Designing a minibinder against a DUF6314 protein

The target is a DUF6314 domain-containing protein from Rhodobacterales, with this sequence: MTAPITDRTCREAPRLRDFEGDWTLSRKIEDRRARLSGRLDGTARWQPAEGGLRMGEAGLLRFGAAAPIRAERGALWMQDGPDIRVHFEDGRFFHLIAPRAGRAGAVHECAPDRYEVTYDFRDWPRWSALWTVTGPRKDYVMRSDYAPGERPARNEKGAP

Its binding site lies mostly on beta strands and mixes aromatic, aliphatic and charged side chains.

The starting binder has 87 residues: MKYTIRAELLSPEGEVLKTLDFDSDDDELDEEIAEKIKAELKKDGVEVNLHPFPLDPDAIGYVTMPVSGSPENEGRKLRVRPIYKPQ

In silico complex, binder last:
Amino acid sequence: MTAPITDRTCREAPRLRDFEGDWTLSRKIEDRRARLSGRLDGTARWQPAEGGLRMGEAGLLRFGAAAPIRAERGALWMQDGPDIRVHFEDGRFFHLIAPRAGRAGAVHECAPDRYEVTYDFRDWPRWSALWTVTGPRKDYVMRSDYAPGERPARNEKGAP
Amino acid sequence: MKYTIRAELLSPEGEVLKTLDFDSDDDELDEEIAEKIKAELKKDGVEVNLHPFPLDPDAIGYVTMPVSGSPENEGRKLRVRPIYKPQ
């Protein structure tokens, strides 16, 4: 058996622990019902919690000409075998991330609304989530782009 | 109503000091609800810059903003979110 050979070099299935840390977040929102475009620029952090990682996002949200407002959200991410199980911050199940060839798709039904997501991990550590949300009062698309967080500039540094 | 629009005044430590709930068929913060929130908070000396805004719990989660109006509000925040009600 060639145990030294690993499929991780293909980047087909990031593990939960690969998300731990700080990320920059750039999000574009196209709200077709309101005919508005929006952006959120901010950060995300996955940090240890019981059973997995707690994800927190925060950023400055801008829609149209409205004054910017701070937006936040959170989730719980748990390793589920080869997959990642995502829960809302209150513990309710949200969706499963089950990668195939570096991408994953899921649907969350929250009648009367439908939430579709496509994750793309093929350029890891840069990755994205594309949400398509439809319902009687919703019609929007949101793309979130994540990149590893920036490190502060440093002139002096202790041991590495 | 499909949603509750919930506004919470938070202490600097994140404890809920006050909750205002409004029923809505829409998960967006309309001008009527925004003005009601501001008026209720003003009764407690709390000022907040709150505009009508699309709130989307599955796209954005919730919004948080600082409040002002008096020294006792230093570090306090207002959190606004739509809450989907199951049928």
């Amino acid at each position: 058996m060639t145990a030294p050979i690993t499929d991780r070099t293909c980047r087909e299935a990031p593990r939960l622990r690969d998300f731990e840390g700080d990320w920059t977040l750039s999000r574009k929102i196209e709200d077709r019902r309101a005919r508005l475009s929006g952006r959120l620029d901010g950060t995300a952090r996955w940090q240890p919690a019981e059973g997995g990682l707690r994800m927190g996002e925060a950023g400055l949200l801008r829609f149209g000409a409205a004054a910017p407002i701070r937006a936040e959200r959170g989730a719980l991410w748990m390793q589920d075998g080869p997959d990642i199980r995502v829960h809302f911050e209150d513990g309710r199940f949200f969706h499963l991330i089950a990668p195939r060839a570096g991408r994953a798709g899921a649907v969350h039904e929250c009648a009367p609304d439908r939430y579709e997501v496509t994750y793309d991990f093929r350029d890891w550590p840069r990755w994205s989530a594309l949400w398509t949300v439809t319902g009687p009062r919703k019609d929007y698309v949101m793309r979130s782009d994540y990149a590893p967080g920036e490190r502060p500039a440093r002139n002096e540094k202790g041991a590495p | 109503m499909k949603y509750t629009i919930r506004a919470e005044l938070l202490s600097p430590e994140g404890e809920v000091l006050k909750t205002l709930d409004f029923d809505s068929d829409d998960d967006e913060l309309d001008e009527e609800i925004a003005e009601k929130i501001k008026a209720e908070l003003k009764k407690d000396g709390v000022e907040v810059n709150l505009h009508p805004f699309p709130l989307d719990p599955d796209a954005i989660g919730y919004v948080t903003m600082p409040v002002s109006g008096s020294p006792e509000n230093e570090g306090r925040k207002l959190r606004v979110r739509p809450i989907y009600k199951p049928q």

The binder's third strand pairs with the backbone of target R70 and E72. The preceding loop rests against target F63, I69, Y115, Y140 and M142, while an acidic binder loop meets target R137 and K138. All structures and effects on binding here come from computation, not experiment. Each candidate is built on and compared with the best design so far.

What happens if the binder's acidic loop receives the mutation E28I?

Prediction: The mutation is predicted to be strongly beneficial and is carried forward. Glutamate makes no lasting contact, whereas isoleucine lies against target R137 and K138. Arginine and lysine have hydrocarbon stems beneath their charged tips, which probably suit a nonpolar partner. Binder D30 also gains a salt bridge to target R137, though binder D27 nears the like-charged target D113.

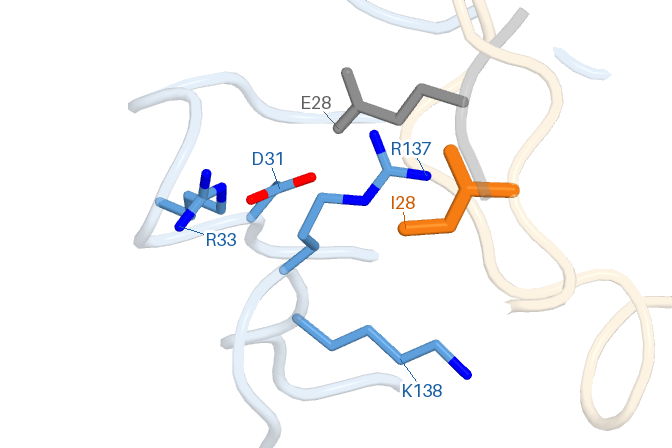
E28I, with the old side chain gray, the new one orange, and target D31, R33, R137 and K138 blue. Only one of the repeated predictions is pictured each time, with dashes for its possible hydrogen bonds; only those that persist from model to model count as bonds in the text.

How do the loop mutations I28Q, F53Y and A59D fare together?

Prediction: This candidate is predicted to be strongly deleterious. Binder Q28 loses the packing against target R137, and binder D56 loses its salt bridge to target K138. D59 adds a charge near aromatic target residues. These costs may outweigh the wider reach of Y53 across target L61, F63 and I69.

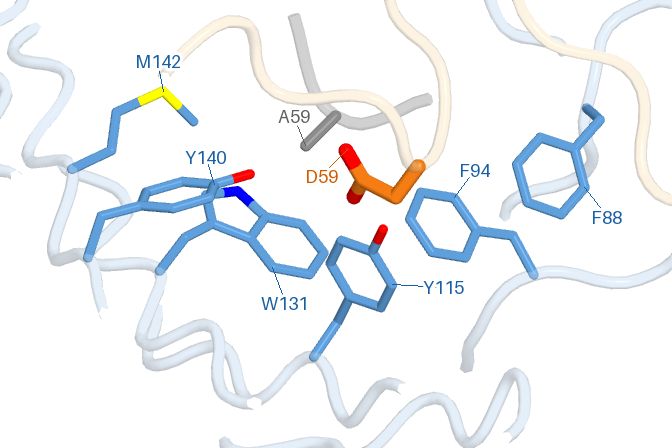
A59D among target F88, F94, Y115 and Y140.

What about T64E, in the third strand?

Prediction: The effect is predicted to be neutral, so T64 stays. Both residues hydrogen-bond to target R70 through the backbone, which may explain the tolerance, even with the new charge near target E72.

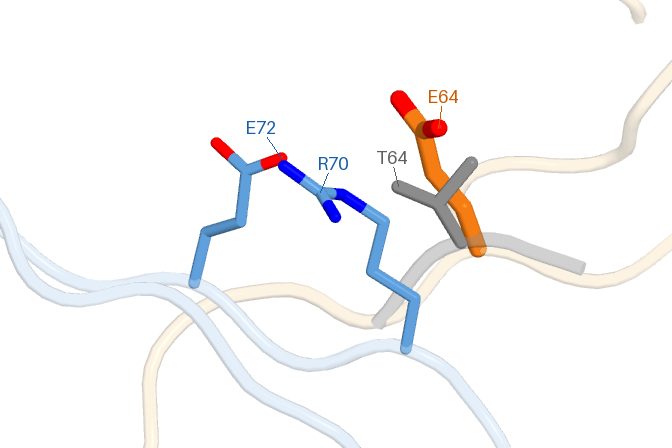
T64E beside target R70 and E72.

What follows from D26P and I60W in the loops, with Y62F in the third strand?

Prediction: Together they are predicted to be deleterious. Tryptophan reaches much more of the target than isoleucine, including L40, L61 and M142. However, P26 gives up a salt bridge to target R137, and F62 loses a side-chain hydrogen bond to target E72. More packing need not improve a design.

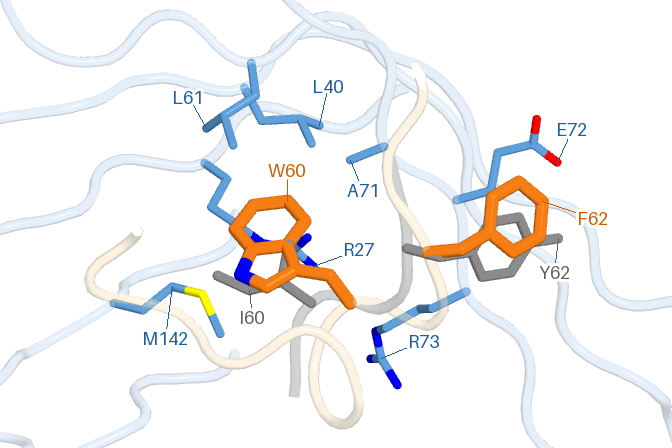
I60W and Y62F with target L40, L61, A71 and E72.

And if D58P is paired with Y62T?

Prediction: The pair is predicted to be beneficial, and both are kept. Where the loop's aspartate only grazes the target, proline settles against F94, Y115 and W131, plausibly because its nonpolar ring suits aromatic neighbors. Binder T62 gives up side-chain contacts with target E72 but preserves the backbone pairing. Neither mutation is tested alone.

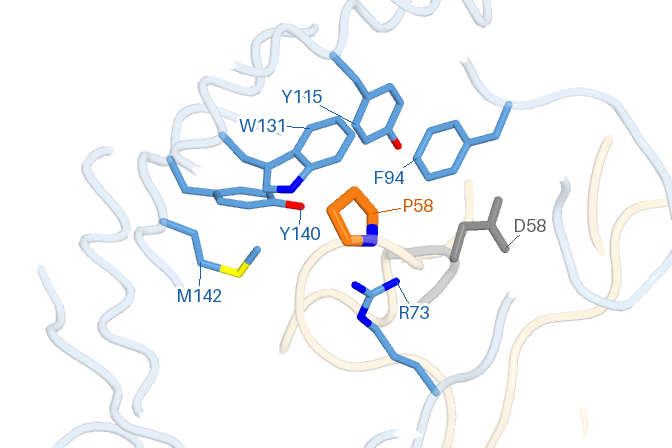
D58P near target F94, Y115 and W131, with the old binder overlaid on the new pose.

Does I60M change anything?

Prediction: It is predicted to be neutral, and I60 remains. Methionine keeps the loop's contact with target L61 and adds A71, while binder A59 loses target M142, perhaps an even trade.

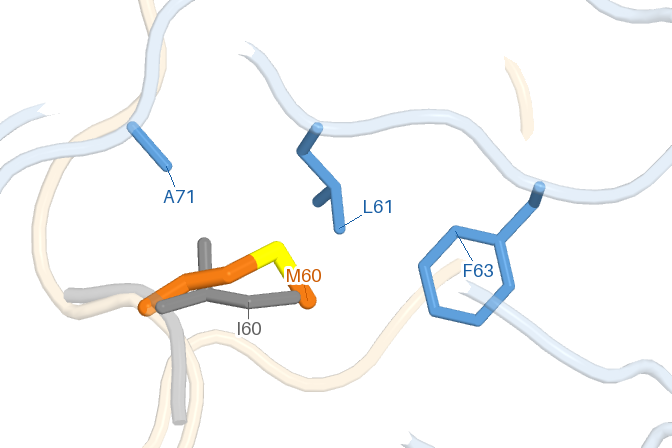
I60M with target L61, F63 and A71.

What should we expect from A59G, V63E and Y84H?

Prediction: The combination is predicted to be deleterious. Glycine retains a backbone hydrogen bond to target R27 but lacks alanine's packing against target Y140 and M142. In the third strand, E63 loses target A71 and brings a charge beside nonpolar I69. Either could matter. In the fourth strand, histidine contacts target R92 as tyrosine does.

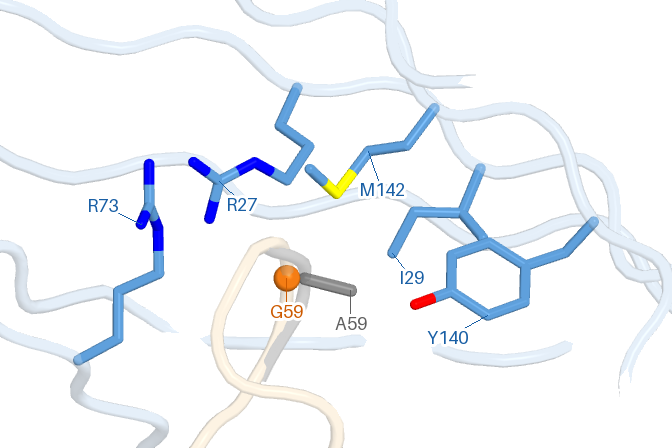
A59G with target R27, Y140 and M142.

How about prolines, as A59P and Y84P?

Prediction: These are predicted to be deleterious. Proline has no backbone NH to donate, and P59 loses both the hydrogen bond to target R27 and the packing against Y140. Binder P84 only brushes target R92, so the cost may be shared.

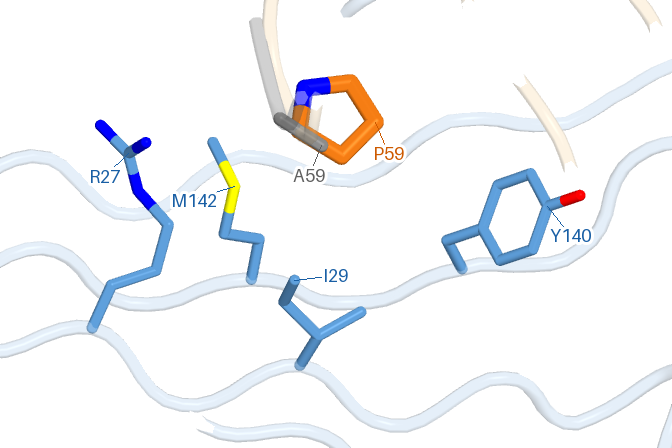
A59P near target R27, I29, Y140 and M142.

What does reversing a charge with K2E do?

Prediction: The reversal is predicted to be neutral and is not kept. Lysine, in the first strand, hydrogen-bonds to the backbone of target A111. Glutamate finds no stable partner, suggesting that this bond is dispensable.

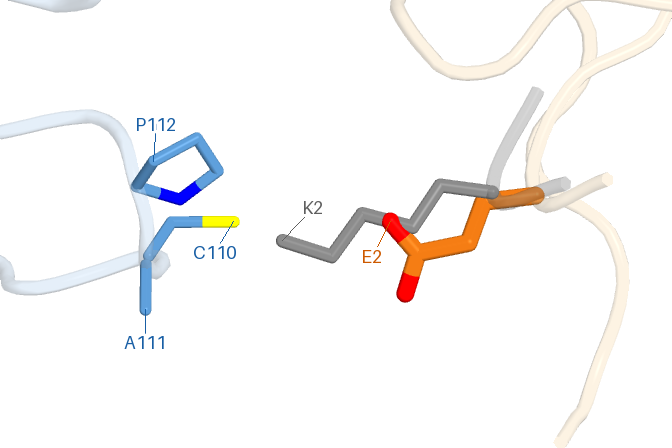
K2E with target C110, A111 and P112.

What if K2L accompanies I28Q?

Prediction: This pair is predicted to be deleterious. Leucine loses the seemingly dispensable bond to target A111. Glutamine still lies against target K138 but trades packing on R137 for a hydrogen bond to its backbone. That trade may be the cost, although it is not tested alone.

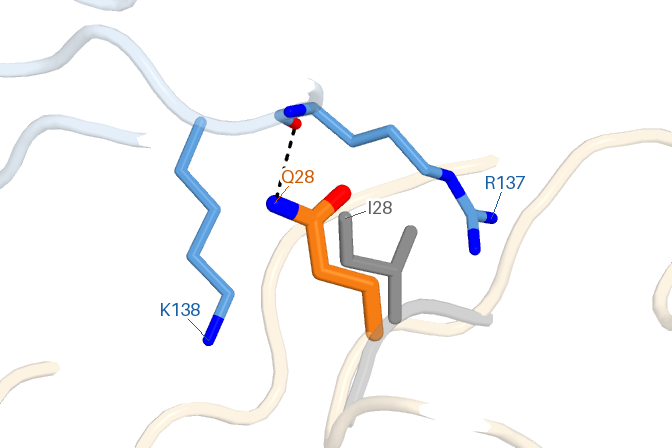
I28Q beside target R137 and K138.

Where do I28T, P54S and A59Y take the design?

Prediction: The set is predicted to be strongly deleterious. Threonine loses hold of target R137 and K138, and S54, like the proline it replaces, makes little contact. Tyrosine spreads onto target Y115, W131 and V133, but the binder shifts and its D26 loses the salt bridge to target R137. The bulky ring may fit only at the expense of contacts elsewhere.

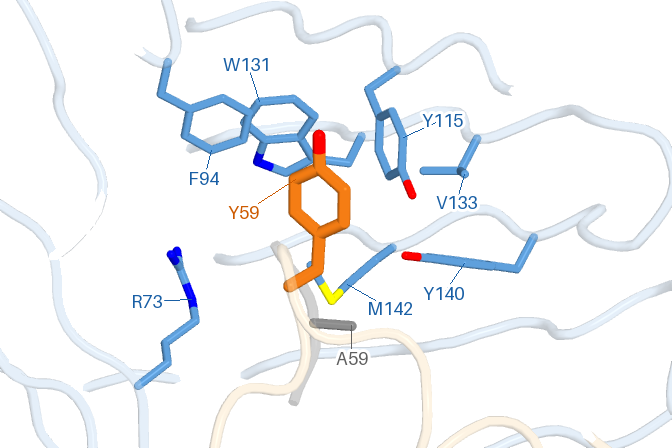
A59Y among target Y115, W131, V133, Y140 and M142.

What comes of P57Y with V63N?

Prediction: The result is predicted to be deleterious. Binder residue 57 leaves target R73 and F88 for I29, D31, F63 and Y140. Meanwhile binder A59 loses target R27, Y140 and M142, suggesting a rearranged loop. Asparagine keeps valine's contact with target I69 but not A71.

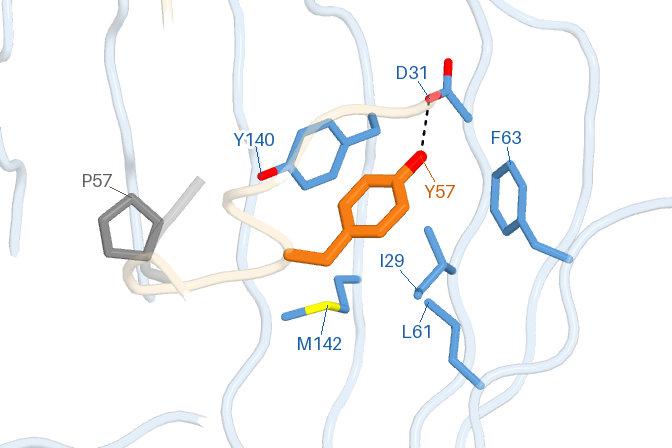
P57Y near target I29, D31, F63 and Y140, with the old binder overlaid on the new pose.

How does the acidic loop respond to D30Y?

Prediction: On its own, this mutation is predicted to be deleterious. Aspartate packs against target R137 and forms a salt bridge with it, while tyrosine makes no consistent contact. Binder D26 and I28 also lose R137, and a new bridge from binder E32 apparently cannot compensate. D30 may help position the whole loop.

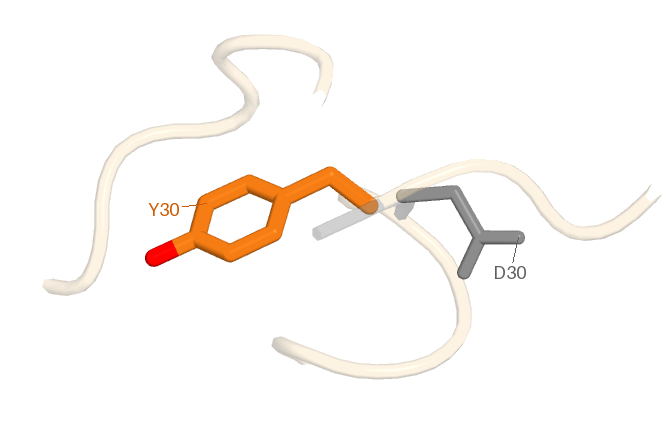
D30Y, with the old binder overlaid on the new pose and no target residue close enough to draw.

What happens with the neighboring mutations F53I and P54W?

Prediction: Their joint effect is predicted to be neutral, and neither is kept. Isoleucine largely gives up phenylalanine's packing on target F63 and I69. Tryptophan reaches well beyond proline to cover target I29, D31, F63 and Y140, possibly offsetting the loss.

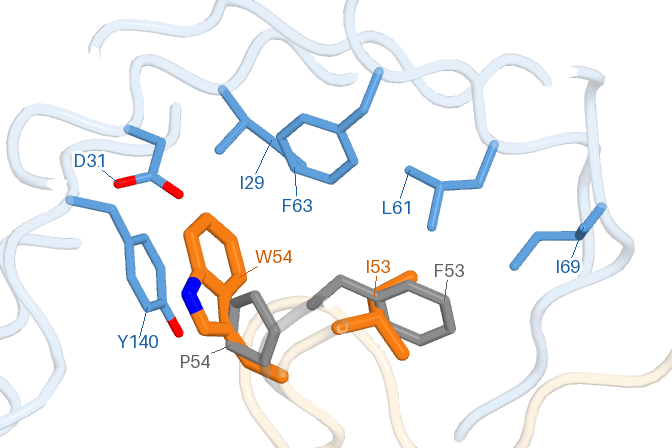
P54W and F53I with target I29, F63, I69 and Y140.

And K2Q together with P58A?

Prediction: This candidate is predicted to be neutral, leaving the best design so far unchanged. Glutamine loses the bond to target A111. Alanine loses target F94 but still meets Y115 and W131, so a small nonpolar side chain may suffice.

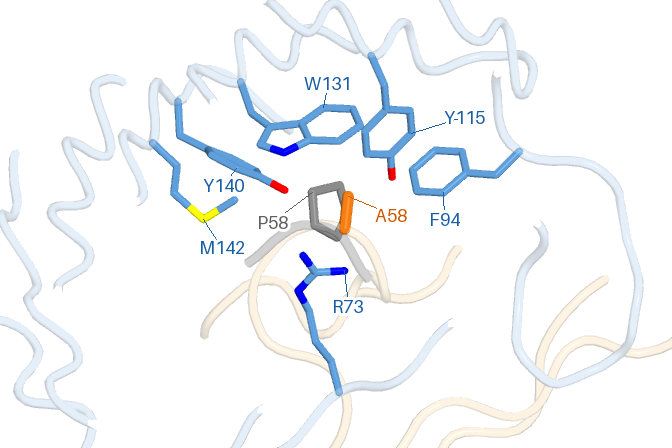
P58A near target F94, Y115 and W131.

How do N49E, F53L and V63A play out?

Prediction: The trio is predicted to be beneficial, and all three are carried forward. Unlike asparagine, E49 hydrogen-bonds from its loop to the backbone of target A67. Leucine preserves the packing on target F63 and I69, while alanine largely withdraws from I69 and A71. Binder P54 gains target F63 and binder I60 gains target A71, so smaller side chains may let the loop settle, though no single mutation can be credited.

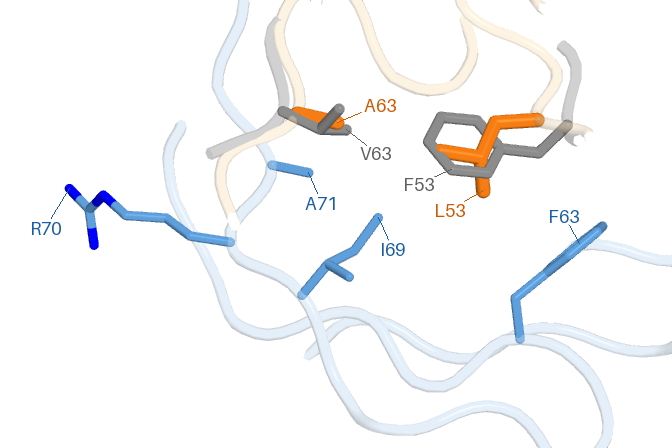
V63A and F53L with target F63, I69, R70 and A71.

What is the effect of I28M, P57L and P58A?

Prediction: It is predicted to be strongly deleterious. Methionine, although nonpolar, loses isoleucine's contacts with target R137 and K138, and binder D26 loses its salt bridge. Leucine retains target F88, while alanine retains target Y115 and W131 but loses M142. Disruption of the acidic loop is a plausible cause.

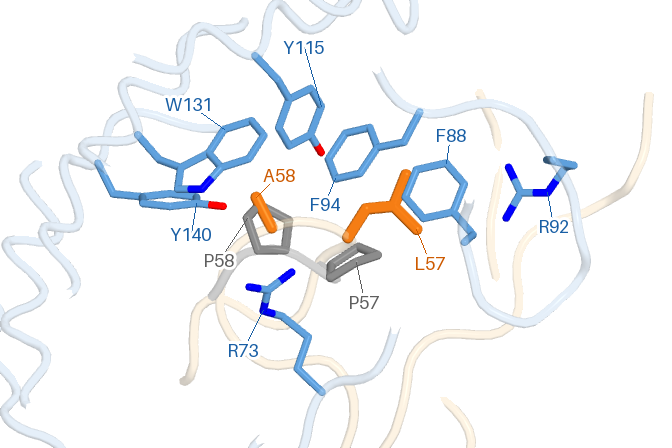
P58A and P57L among target F88, F94, Y115 and W131.

What if E49Q is combined with P58D?

Prediction: The two are predicted to be deleterious. Glutamine loses the hydrogen bond to target A67. Aspartate keeps proline's partners and adds a hydrogen bond to target Y140, but binder A59 loses its packing there. The lost bond and the cost of placing a charge among aromatic rings could both contribute.

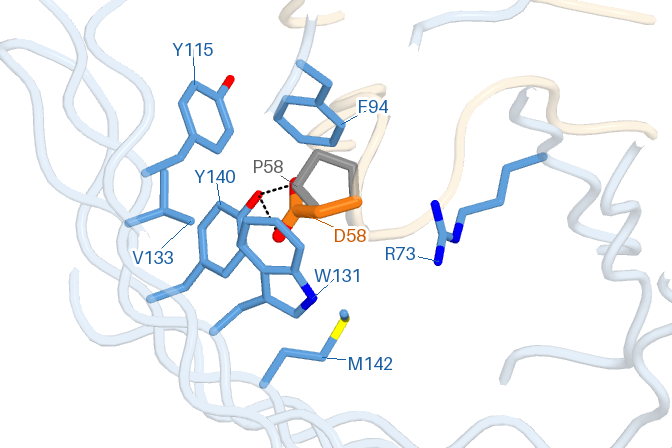
P58D with target Y115, W131, Y140 and M142.

The best design overall carries E28I, N49E, F53L, D58P, Y62T and V63A. Together these are predicted to be strongly beneficial relative to the start, and the interface is modelled with confidence.

Its sequence is: MKYTIRAELLSPEGEVLKTLDFDSDDDILDEEIAEKIKAELKKDGVEVELHPLPLDPPAIGTATMPVSGSPENEGRKLRVRPIYKPQ

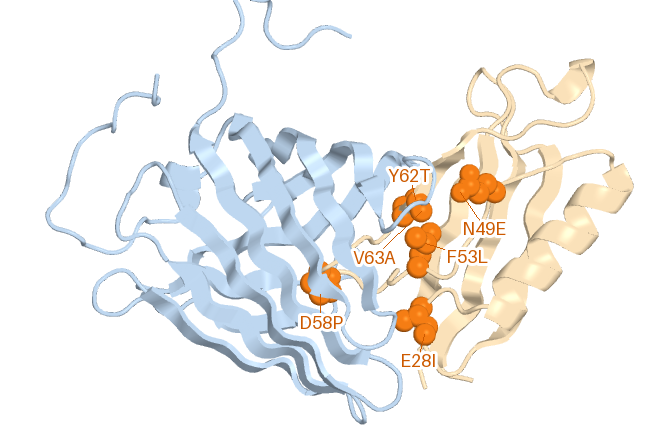
The final complex, with the target pale blue, the binder pale orange and side chains that differ from the start as orange spheres.

What, then, does this target want from a binder? Around target R137 and K138, the predictions favor isoleucine at binder position 28, flanked by aspartates that form salt bridges. I28 and D30 have the clearest support, since single mutations test both.

Across the target's aromatic surface, the predictions favor compact nonpolar binder residues: proline or perhaps alanine at 58 against target Y115 and W131, and alanine at 59 against target Y140. Binder L53 covers target F63 and I69, and is favored together with E49 and a small A63. Binder positions 62 and 64 pair with the target through their backbones and appear to allow some side-chain freedom.

The predictions argue against losing I28 or D30. They also disfavor replacing A59 or placing a polar residue at binder position 63, although that evidence comes only from combined mutations.